Engineer: The target is an HTH LytTR-type domain-containing protein from Paenibacillaceae: MAGLAVQTRDLYEDFEVERDILFFKLGSHGQVSFHGQNYNLKKRMSADEVQTLTRHASFVRLKSDCYVNAGKVSSIEDDRLYFGAKDAKSLTVSKRQQQLVRERMGR

The starting antibody Fv, with heavy (HC) and light (LC) chains each numbered sequentially, is: VH: EVQLVESGGGLVQPGGSLRLSCATSGFTFKKYLMSWVRQPPGKALEWLGFIHSKMLMYTTEYSASVKGRFSISRDNSQSILYLQMNTLRAEDSATYYCARASDKSNDMAYWGQGTSVTVSS VL: DIVMTQSPSSLAVSAGEKVTMSCKSSQSLLFEVFNINFLAWYQQKPGQSPKLLIYWASNRESGVPDRFTGSGSGTDFTLTINGVQAEDLAVYYCKQGLNGYTFGGGTKLELK

The predicted pose of the binder on its target:
């Protein structure tokens, strides 16, 4: 009984960026928007945390403010990145952006 | 309610090793970046390194002065932060503090009382 | 490596006076992604652990009296105490948070 409530709370506060995050966007005022499969979360971050995050090999920079987890991309179709079923989250991407993601997905 | 308590300081010979502990309570330990800072008697504060939260996979960063000799680890099940110090020198004599990041800015908002390390023959 | 230089190294003032101390960095502390200066100020009273006073150059940490004001940007920062009180006897440190952390050498405040 108490364990289920604690597990639900811990799940939303207990994420790891490589494992759980599909893409993130750098905002203003120290905030980063993290986009998970079933949630979005804004989190205030330090300069060192942002640098650690943006240097991480799993993330491909699409724009100055947008990074995608290449390991979470399931398909690239119709100028969109998909992260699961076609009705799940997706990102519209240019041909250049698609190539950047494909290069990282190549392993 | 946030509490940080350092322990494990003492007298050690040059070239020796020592492990410091920082027992924590009153917050969800794995959510926070944790730092080690030292202060030699009568001198300025010196940051030694930090270890990230679970979000960033507990990755570490070190100051140039201790990189390669010191390592930071954390036991997230017991809520304890560690500093392993190897190849100790007289210059490492200091009070050692652990600190927890602020929620707002990630600056070091919560500090322990410190533990004293003396390196002398 | 970012070098932090504080001045003066010490000063003595009478209670009620205004105090200004300087912190200069060897590189700009402006993180352009967020447009935030990653500069913090800490107070350390005799025999005590440091206490965070100011973050992001000018924001007071919760519980810090408004006589403490941080200002500046880029490479030049100032901590001002308007109406110094006896309890403000301490060493004040600035710290950069842009690339790892680096403390300045400190400014020791003494009361006459």
């Amino acid at each position: 009984m108490a364990g289920l409530a604690v597990q639900t709370r811990d799940l939303y506060e207990d994420f790891e960026v490589e494992r759980d995050i599909l893409f993130f966007k750098l905002g203003s005022h120290g905030q980063v928007s993290f986009h998970g499969q079933n949630y979005n979360l804004k989190k205030r971050m330090s300069a060192d945390e942002v640098q650690t995050l943006t240097r991480h090999a799993s993330f491909v920079r699409l724009k100055s403010d947008c990074y995608v987890n290449a390991g979470k991309v399931s398909s690239i179709e119709d100028d969109r990145l998909y992260f699961g079923a076609k009705d799940a989250k997706s990102l519209t991407v240019s041909k250049r952006q698609q190539q950047l993601v494909r290069e990282r997905m190549g392993r | 309610e946030v509490q940080l308590v350092e322990s494990g300081g003492g007298l050690v010979q040059p070239g020796g090793s020592l492990r410091l502990s920082c027992a924590t309570s009153g917050f969800t330990f794995k959510k926070y970046l944790m730092s080690w800072v030292r202060q030699p008697p009568g001198k300025a504060l010196e940051w030694l390194g930090f270890i990230h939260s679970k979000m960033l996979m507990y990755t570490t960063e070190y100051s140039a002065s201790v990189k390669g000799r010191f390592s930071i680890s954390r036991d997230n099940s017991q809520s304890i932060l560690y500093l392993q110090m190897n190849t100790l020198r007289a210059e490492d004599s200091a009070t050692y503090y652990c600190a927890r990041a602020s929620d707002k800015s990630n600056d070091m908002a919560y500090w322990g009382q410190g533990t004293s390390v003396t390196v002398s023959s | 490596d970012i070098v932090m230089t504080q001045s003066p190294s010490s000063l003595a003032v009478s209670a009620g006076e205004k105090v200004t101390m300087s912190c200069k960095s060897s590189q700009s502390l402006l993180f352009e992604v967020f447009n935030i200066n990653f500069l913090a100020w800490y107070q350390q009273k005799p025999g005590q652990s440091p206490k965070l006073l100011i973050y992001w150059a000018s924001n007071r940490e919760s519980g810090v009296p408004d006589r403490f004001t941080g200002s500046g940007s880029g490479t030049d920062f100032t901590l001002t105490i308007n109406g110094v009180q006896a309890e403000d006897l301490a060493v004040y440190y600035c710290k950069q948070g842009l690339n790892g952390y680096t403390f300045g050498g400190g400014t020791k405040l003494e009361l006459k």

Analyst: All structures and binding outcomes here are computed predictions, not measurements.

Engineer: The first trial is L to F at HC position 56. What happens?

Analyst: HC L56, in CDR-H2, rests against target V17, E49, T52 and L53. The mutation is predicted to improve binding and is kept. Phenylalanine meets the same residues, perhaps filling this partly hydrophobic patch better. The binder also shifts: HC N106 gains packing and a backbone hydrogen bond with target D48, while HC F50 leaves D48 and HC H52 loses its hydrogen bond to target T52.

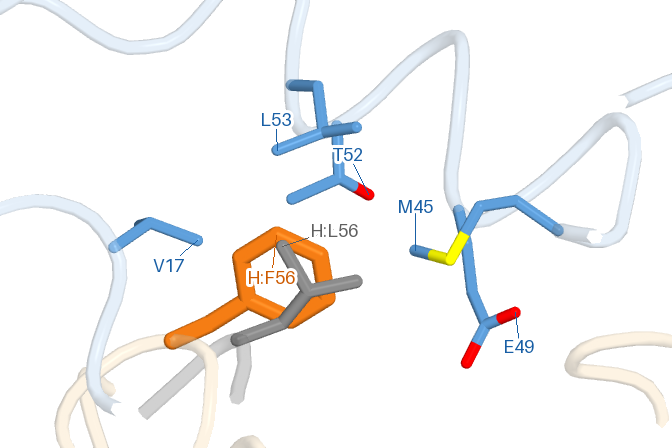
L to F at HC position 56, with the old side chain gray, the new one orange, and target V17, M45, E49, T52 and L53 blue. These views use one predicted model apiece and draw its polar contacts as dashes; the text follows the consensus of the predictions, so the two can differ.

Engineer: What about F to N at that same position?

Analyst: HC F56 covers target V17, E49, T52 and L53. With asparagine, predicted affinity is far lower, so phenylalanine stays. No reliable binding arrangement emerges, but a small polar amide is probably a poor partner for valine and leucine.

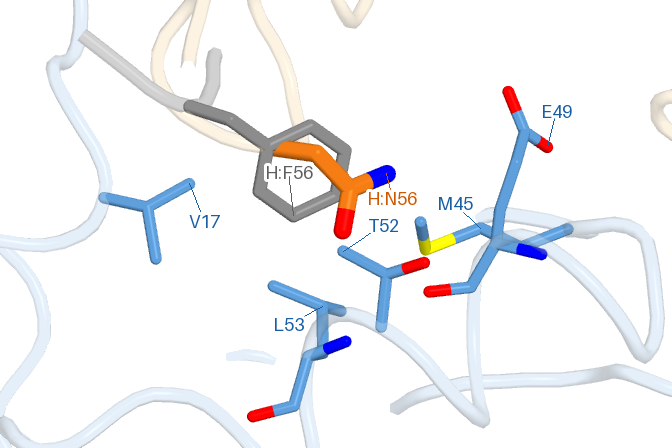
F to N at HC position 56, near target V17, M45, E49, T52 and L53.

Engineer: Next come M to L at HC position 57, G to A at LC position 97 and L to P at LC position 98.

Analyst: HC M57 contacts target E16, E18 and H56. In CDR-L3, G97 grazes target Q51, and the L98 backbone hydrogen-bonds to target Q51 and R55. The combination ranks lower and is dropped. HC L57 no longer reaches target H56, LC A97 has no stable contact, and LC P98 loses the hydrogen bonds. Proline may distort the loop, though the blame cannot be assigned to any one mutation.

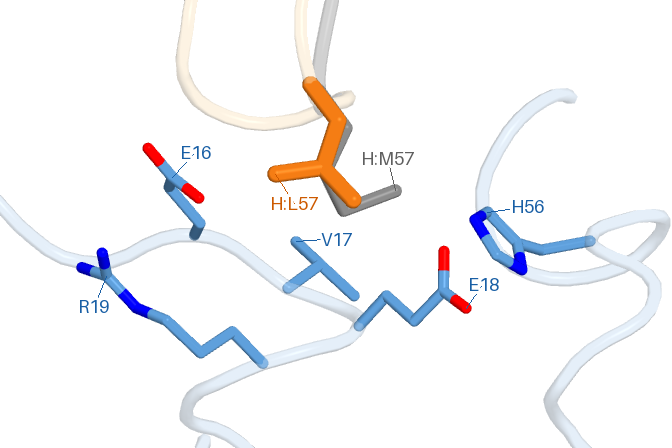
M to L at HC position 57, near target E16, V17, E18, R19 and H56.

Engineer: How does S to T at HC position 105 fare?

Analyst: This CDR-H3 serine only brushes target S46 and D48. Threonine is predicted to impair binding and is not kept. It retains just a faint contact with D48. The contacts explain little here, although a branched side chain might strain the loop.

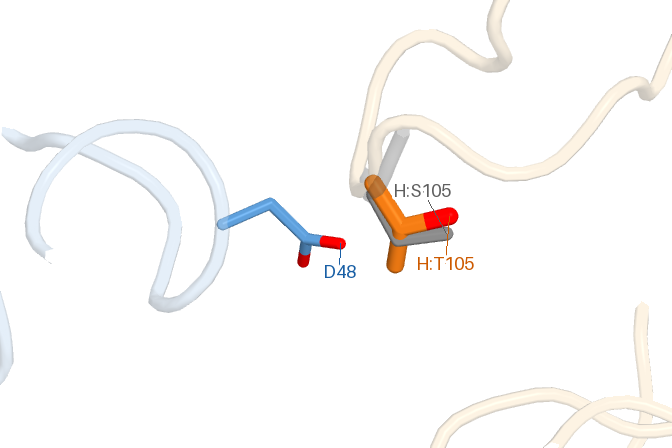
S to T at HC position 105, beside target D48.

Engineer: Take K to P at HC position 54, K to R at HC position 104 and F to M at LC position 31.

Analyst: HC K54 lies against target D14 and E16, forming a salt bridge with D14, and sits near the like-charged target R19. HC K104 skims target S46, and LC F31 presses on target A47, V50 and Q51. The result is a large predicted loss, and the set is discarded. The complex cannot be placed with confidence. Losing the salt bridge, constraining CDR-H2 with proline or removing the aromatic ring could each contribute.

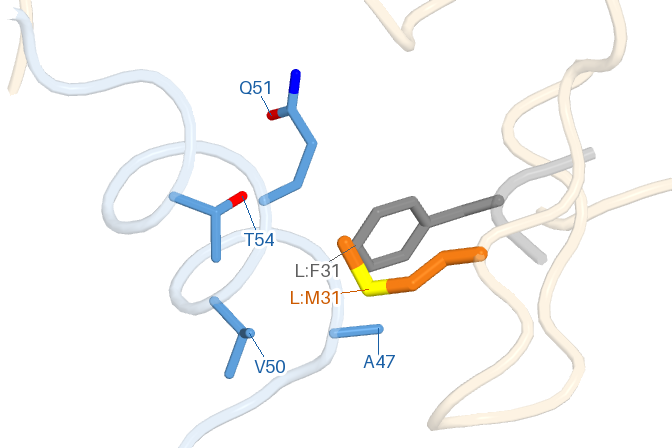
F to M at LC position 31, near target A47, V50, Q51 and T54.

Engineer: And S to A at HC position 105?

Analyst: Again the starting point is serine, lightly touching target S46 and D48. Predicted affinity is essentially unchanged, and serine stays. Alanine grazes only D48, as threonine does. That suggests the hydroxyl is dispensable and that threonine's cost comes from its shape.

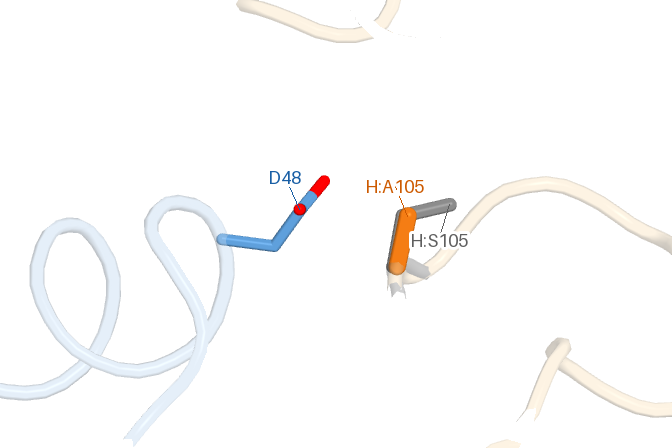
S to A at HC position 105, beside target D48.

Engineer: What of N to A at HC position 106, with F to E at LC position 31 and N to D at LC position 99?

Analyst: HC N106 has its packing and backbone hydrogen bond with target D48, LC F31 covers target A47, V50 and Q51, and LC N99 just reaches target R55. Together the mutations are predicted to diminish binding sharply, and none is kept. There is no trustworthy structure to inspect. Plausibly, packing is lost and the added negative charges suit this acid-rich surface poorly.

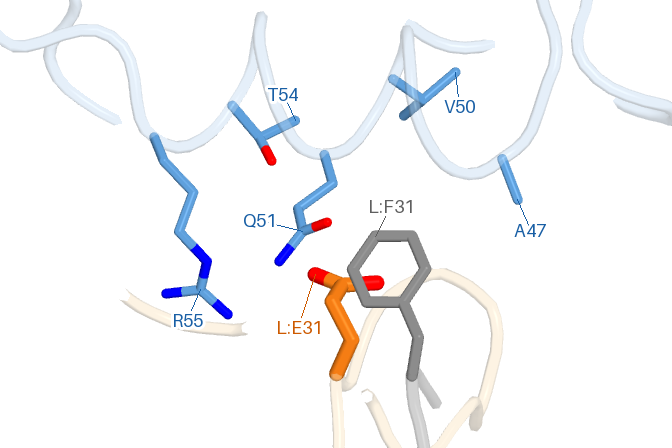
F to E at LC position 31, near target A47, V50, Q51, T54 and R55.

Engineer: Now K to R at HC position 30, I to V at LC position 36 and L to Y at LC position 98.

Analyst: HC K30, in CDR-H1, forms a salt bridge with target D14. LC I36, in CDR-L1, touches target A47, and the LC L98 backbone bonds to target Q51 and R55. This set ranks higher and becomes the best design so far. Those interactions all persist, while HC R30 adds packing against D14 and LC F34 picks up target S46. Arginine's broad charged group may help, but its effect is not isolated.

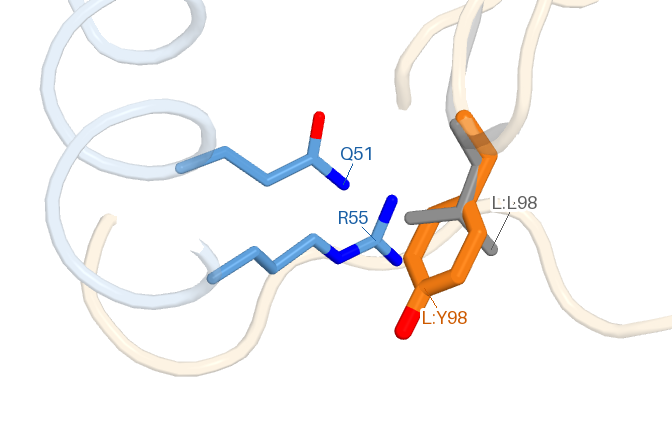
L to Y at LC position 98, near target Q51 and R55.

Engineer: What does F to L at LC position 34 do?

Analyst: This CDR-L1 ring lies over target G30, S46, A47 and V50. The variant ranks about level, so phenylalanine remains. Leucine keeps all but S46, and LC F31 loses target A47. A smaller hydrophobic side chain seems sufficient here.

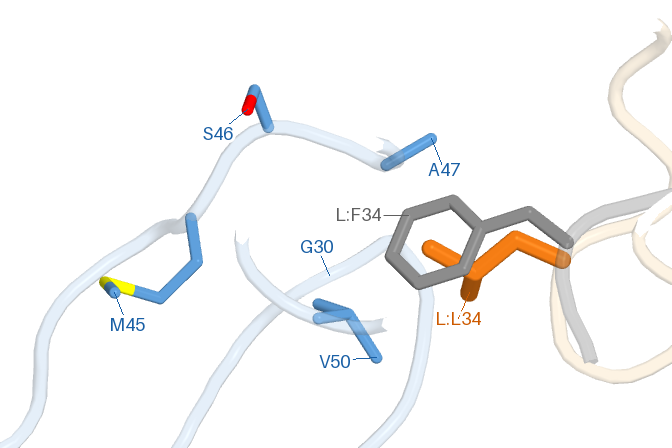
F to L at LC position 34, near target G30, M45, S46, A47 and V50.

Engineer: And H to R at HC position 52?

Analyst: HC H52, in CDR-H2, leans on target T52. Predicted binding hardly moves, and histidine is retained. Arginine makes the same contact and gains no salt bridge, which may be why its charge brings nothing.

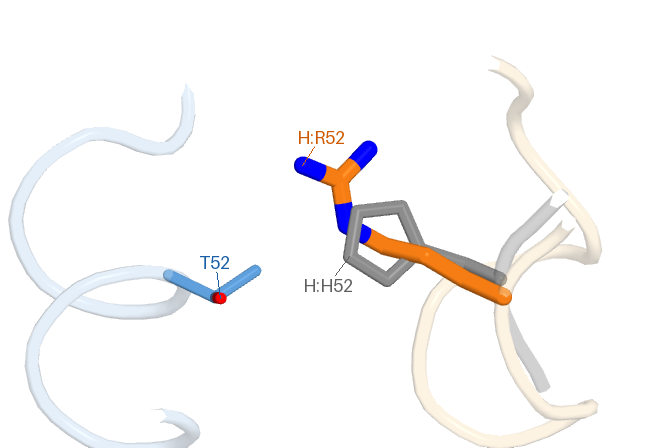
H to R at HC position 52, beside target T52.

Engineer: How about Y to F at LC position 98?

Analyst: LC Y98 hydrogen-bonds to target Q51 and R55 through its backbone. There is no appreciable predicted gain or loss, so tyrosine stays. Phenylalanine preserves those bonds, as leucine does, suggesting that the main chain does the work and the hydroxyl matters little.

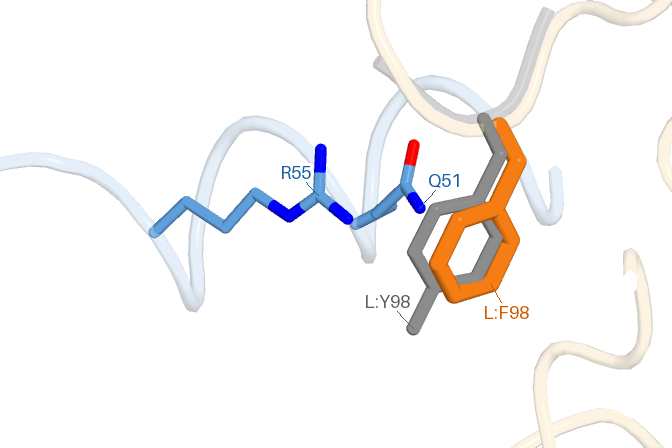
Y to F at LC position 98, near target Q51 and R55.

Engineer: The next trial is F to P at LC position 38.

Analyst: LC F38, in CDR-L1, sits against A47, D48 and Q51 on a target helix. Proline ranks far lower and is rejected. It reaches only A47, and the binder shifts. HC N106 trades target D48 for S46, while HC E61 comes close to the like-charged D48. The ring probably helps seat the antibody on this helix, and proline may also disturb the backbone.

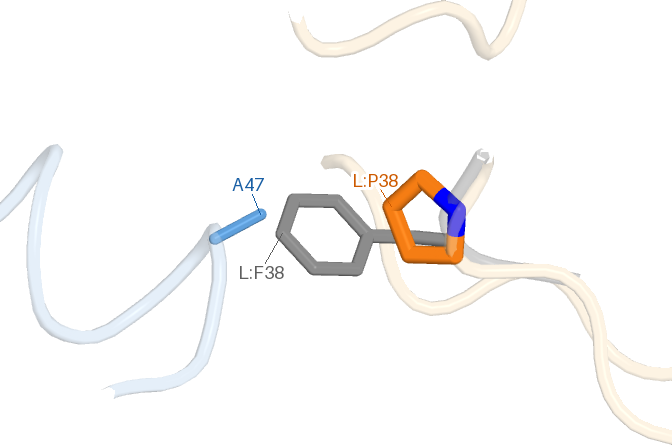
F to P at LC position 38, near target A47, with the old binder laid onto the new pose.

Engineer: What follows from N to R at HC position 106?

Analyst: This CDR-H3 asparagine nestles against target D48 and bonds to it through the backbone. Predicted affinity is lower with arginine, so asparagine stays. Arginine still touches D48 but loses the hydrogen bond and forms no salt bridge. Local fit appears to count for more than an opposite charge.

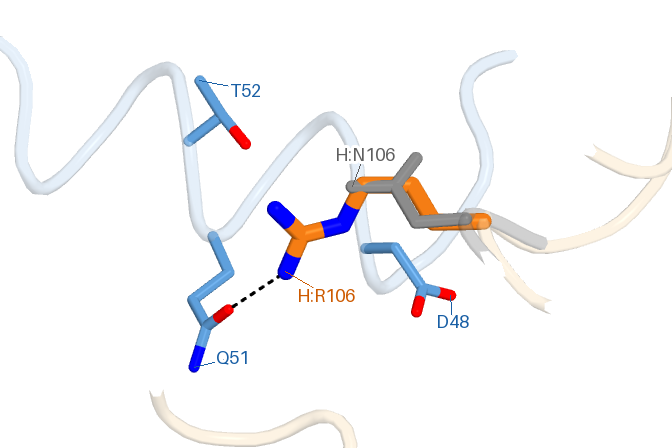
N to R at HC position 106, near target D48, Q51 and T52.

Engineer: And N to I at LC position 99?

Analyst: LC N99, in CDR-L3, has only a glancing contact with target R55. The design ranks about the same, and the mutation is not carried forward. Isoleucine touches R55 just as lightly, as might be expected at the edge of an interface.

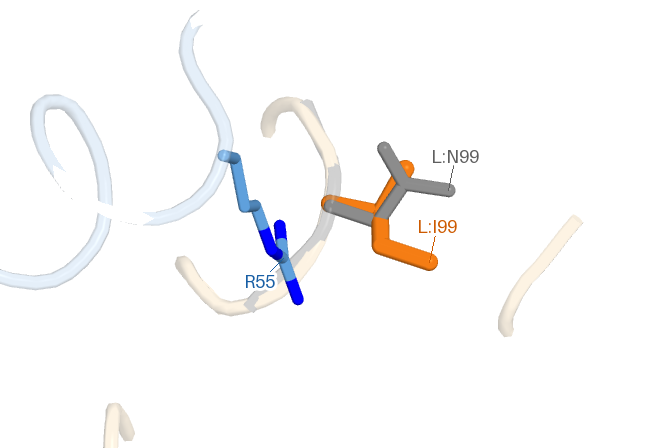
N to I at LC position 99, beside target R55.

Engineer: What about F to Y at LC position 38?

Analyst: The phenylalanine rests on target A47, D48 and Q51. Tyrosine is predicted to impair binding severely and is set aside. Yet it keeps those contacts and adds a hydrogen bond to the A47 backbone. LC F31 loses target A47, but that also happens without penalty with LC L34. The contacts do not explain this result; one possibility is that the hydroxyl is costly to accommodate.

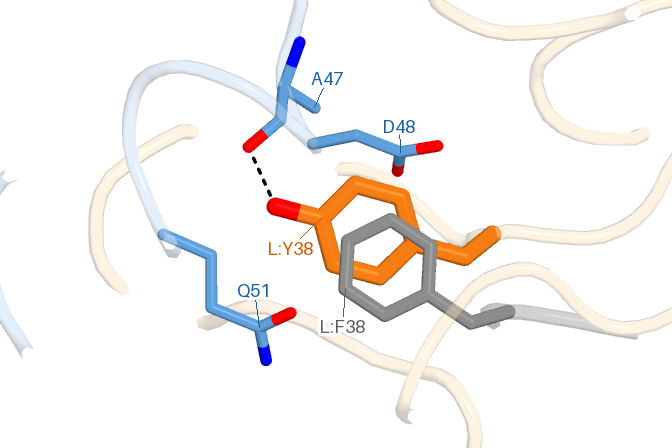
F to Y at LC position 38, near target A47, D48 and Q51.

Engineer: How does M to S at HC position 57 fare?

Analyst: In the best design so far, this CDR-H2 methionine lies along target E16, V17, E18 and H56. Serine is predicted to boost binding and is kept. It gives up that packing for a hydrogen bond to E16. A small polar group probably suits this acidic patch better than methionine or the earlier leucine.

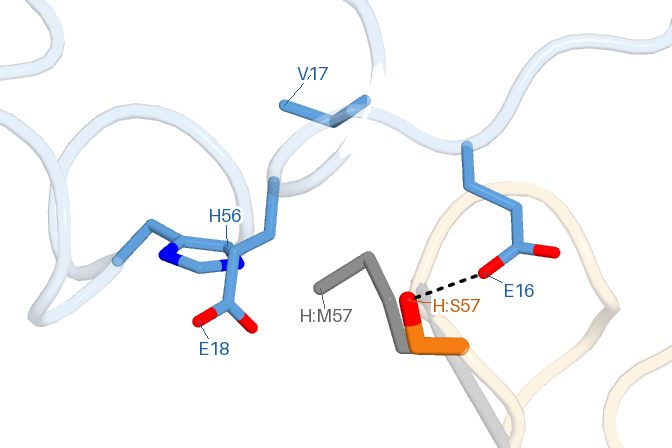
M to S at HC position 57, near target E16, V17, E18 and H56.

Engineer: Which design is best overall?

Analyst: The one carrying HC R30, F56 and S57 with LC V36 and Y98. It ranks far higher than the start, and its interface is predicted with confidence: VH: EVQLVESGGGLVQPGGSLRLSCATSGFTFRKYLMSWVRQPPGKALEWLGFIHSKMFSYTTEYSASVKGRFSISRDNSQSILYLQMNTLRAEDSATYYCARASDKSNDMAYWGQGTSVTVSS VL: DIVMTQSPSSLAVSAGEKVTMSCKSSQSLLFEVFNVNFLAWYQQKPGQSPKLLIYWASNRESGVPDRFTGSGSGTDFTLTINGVQAEDLAVYYCKQGYNGYTFGGGTKLELK

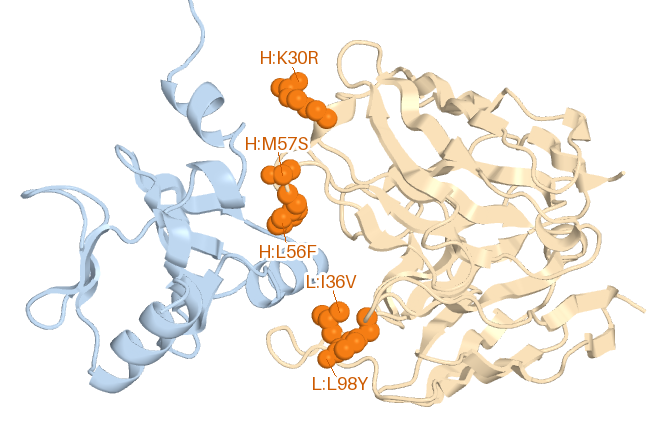
The final complex, with the target pale blue, the binder pale orange and side chains that differ from the start as orange spheres.

Engineer: So what does this target want from a binder?

Analyst: The predictions favor a large hydrophobic ring at HC 56, against target V17, T52 and L53, and a small hydrogen-bond donor at HC 57, facing target E16. Positive side chains at HC 30 and 54 pair with target D14. HC M55, never varied, contacts target F15, K43 and M45 and bonds backbone to backbone with V17.

Around target A47 to Q51, they favor hydrophobic CDR-L1 residues: phenylalanine at LC 38 above all, phenylalanine or leucine at LC 34, and probably phenylalanine at LC 31. They also favor keeping the backbone hydrogen bonds from HC N106 to target D48 and from LC 98 to target Q51 and R55.

The predictions argue against asparagine at HC 56, threonine at HC 105, arginine at HC 106, and proline or tyrosine at LC 38. Prolines at HC 54 and LC 98 and acidic residues at LC 31 and 99 are suspect too, though they appear only alongside other mutations.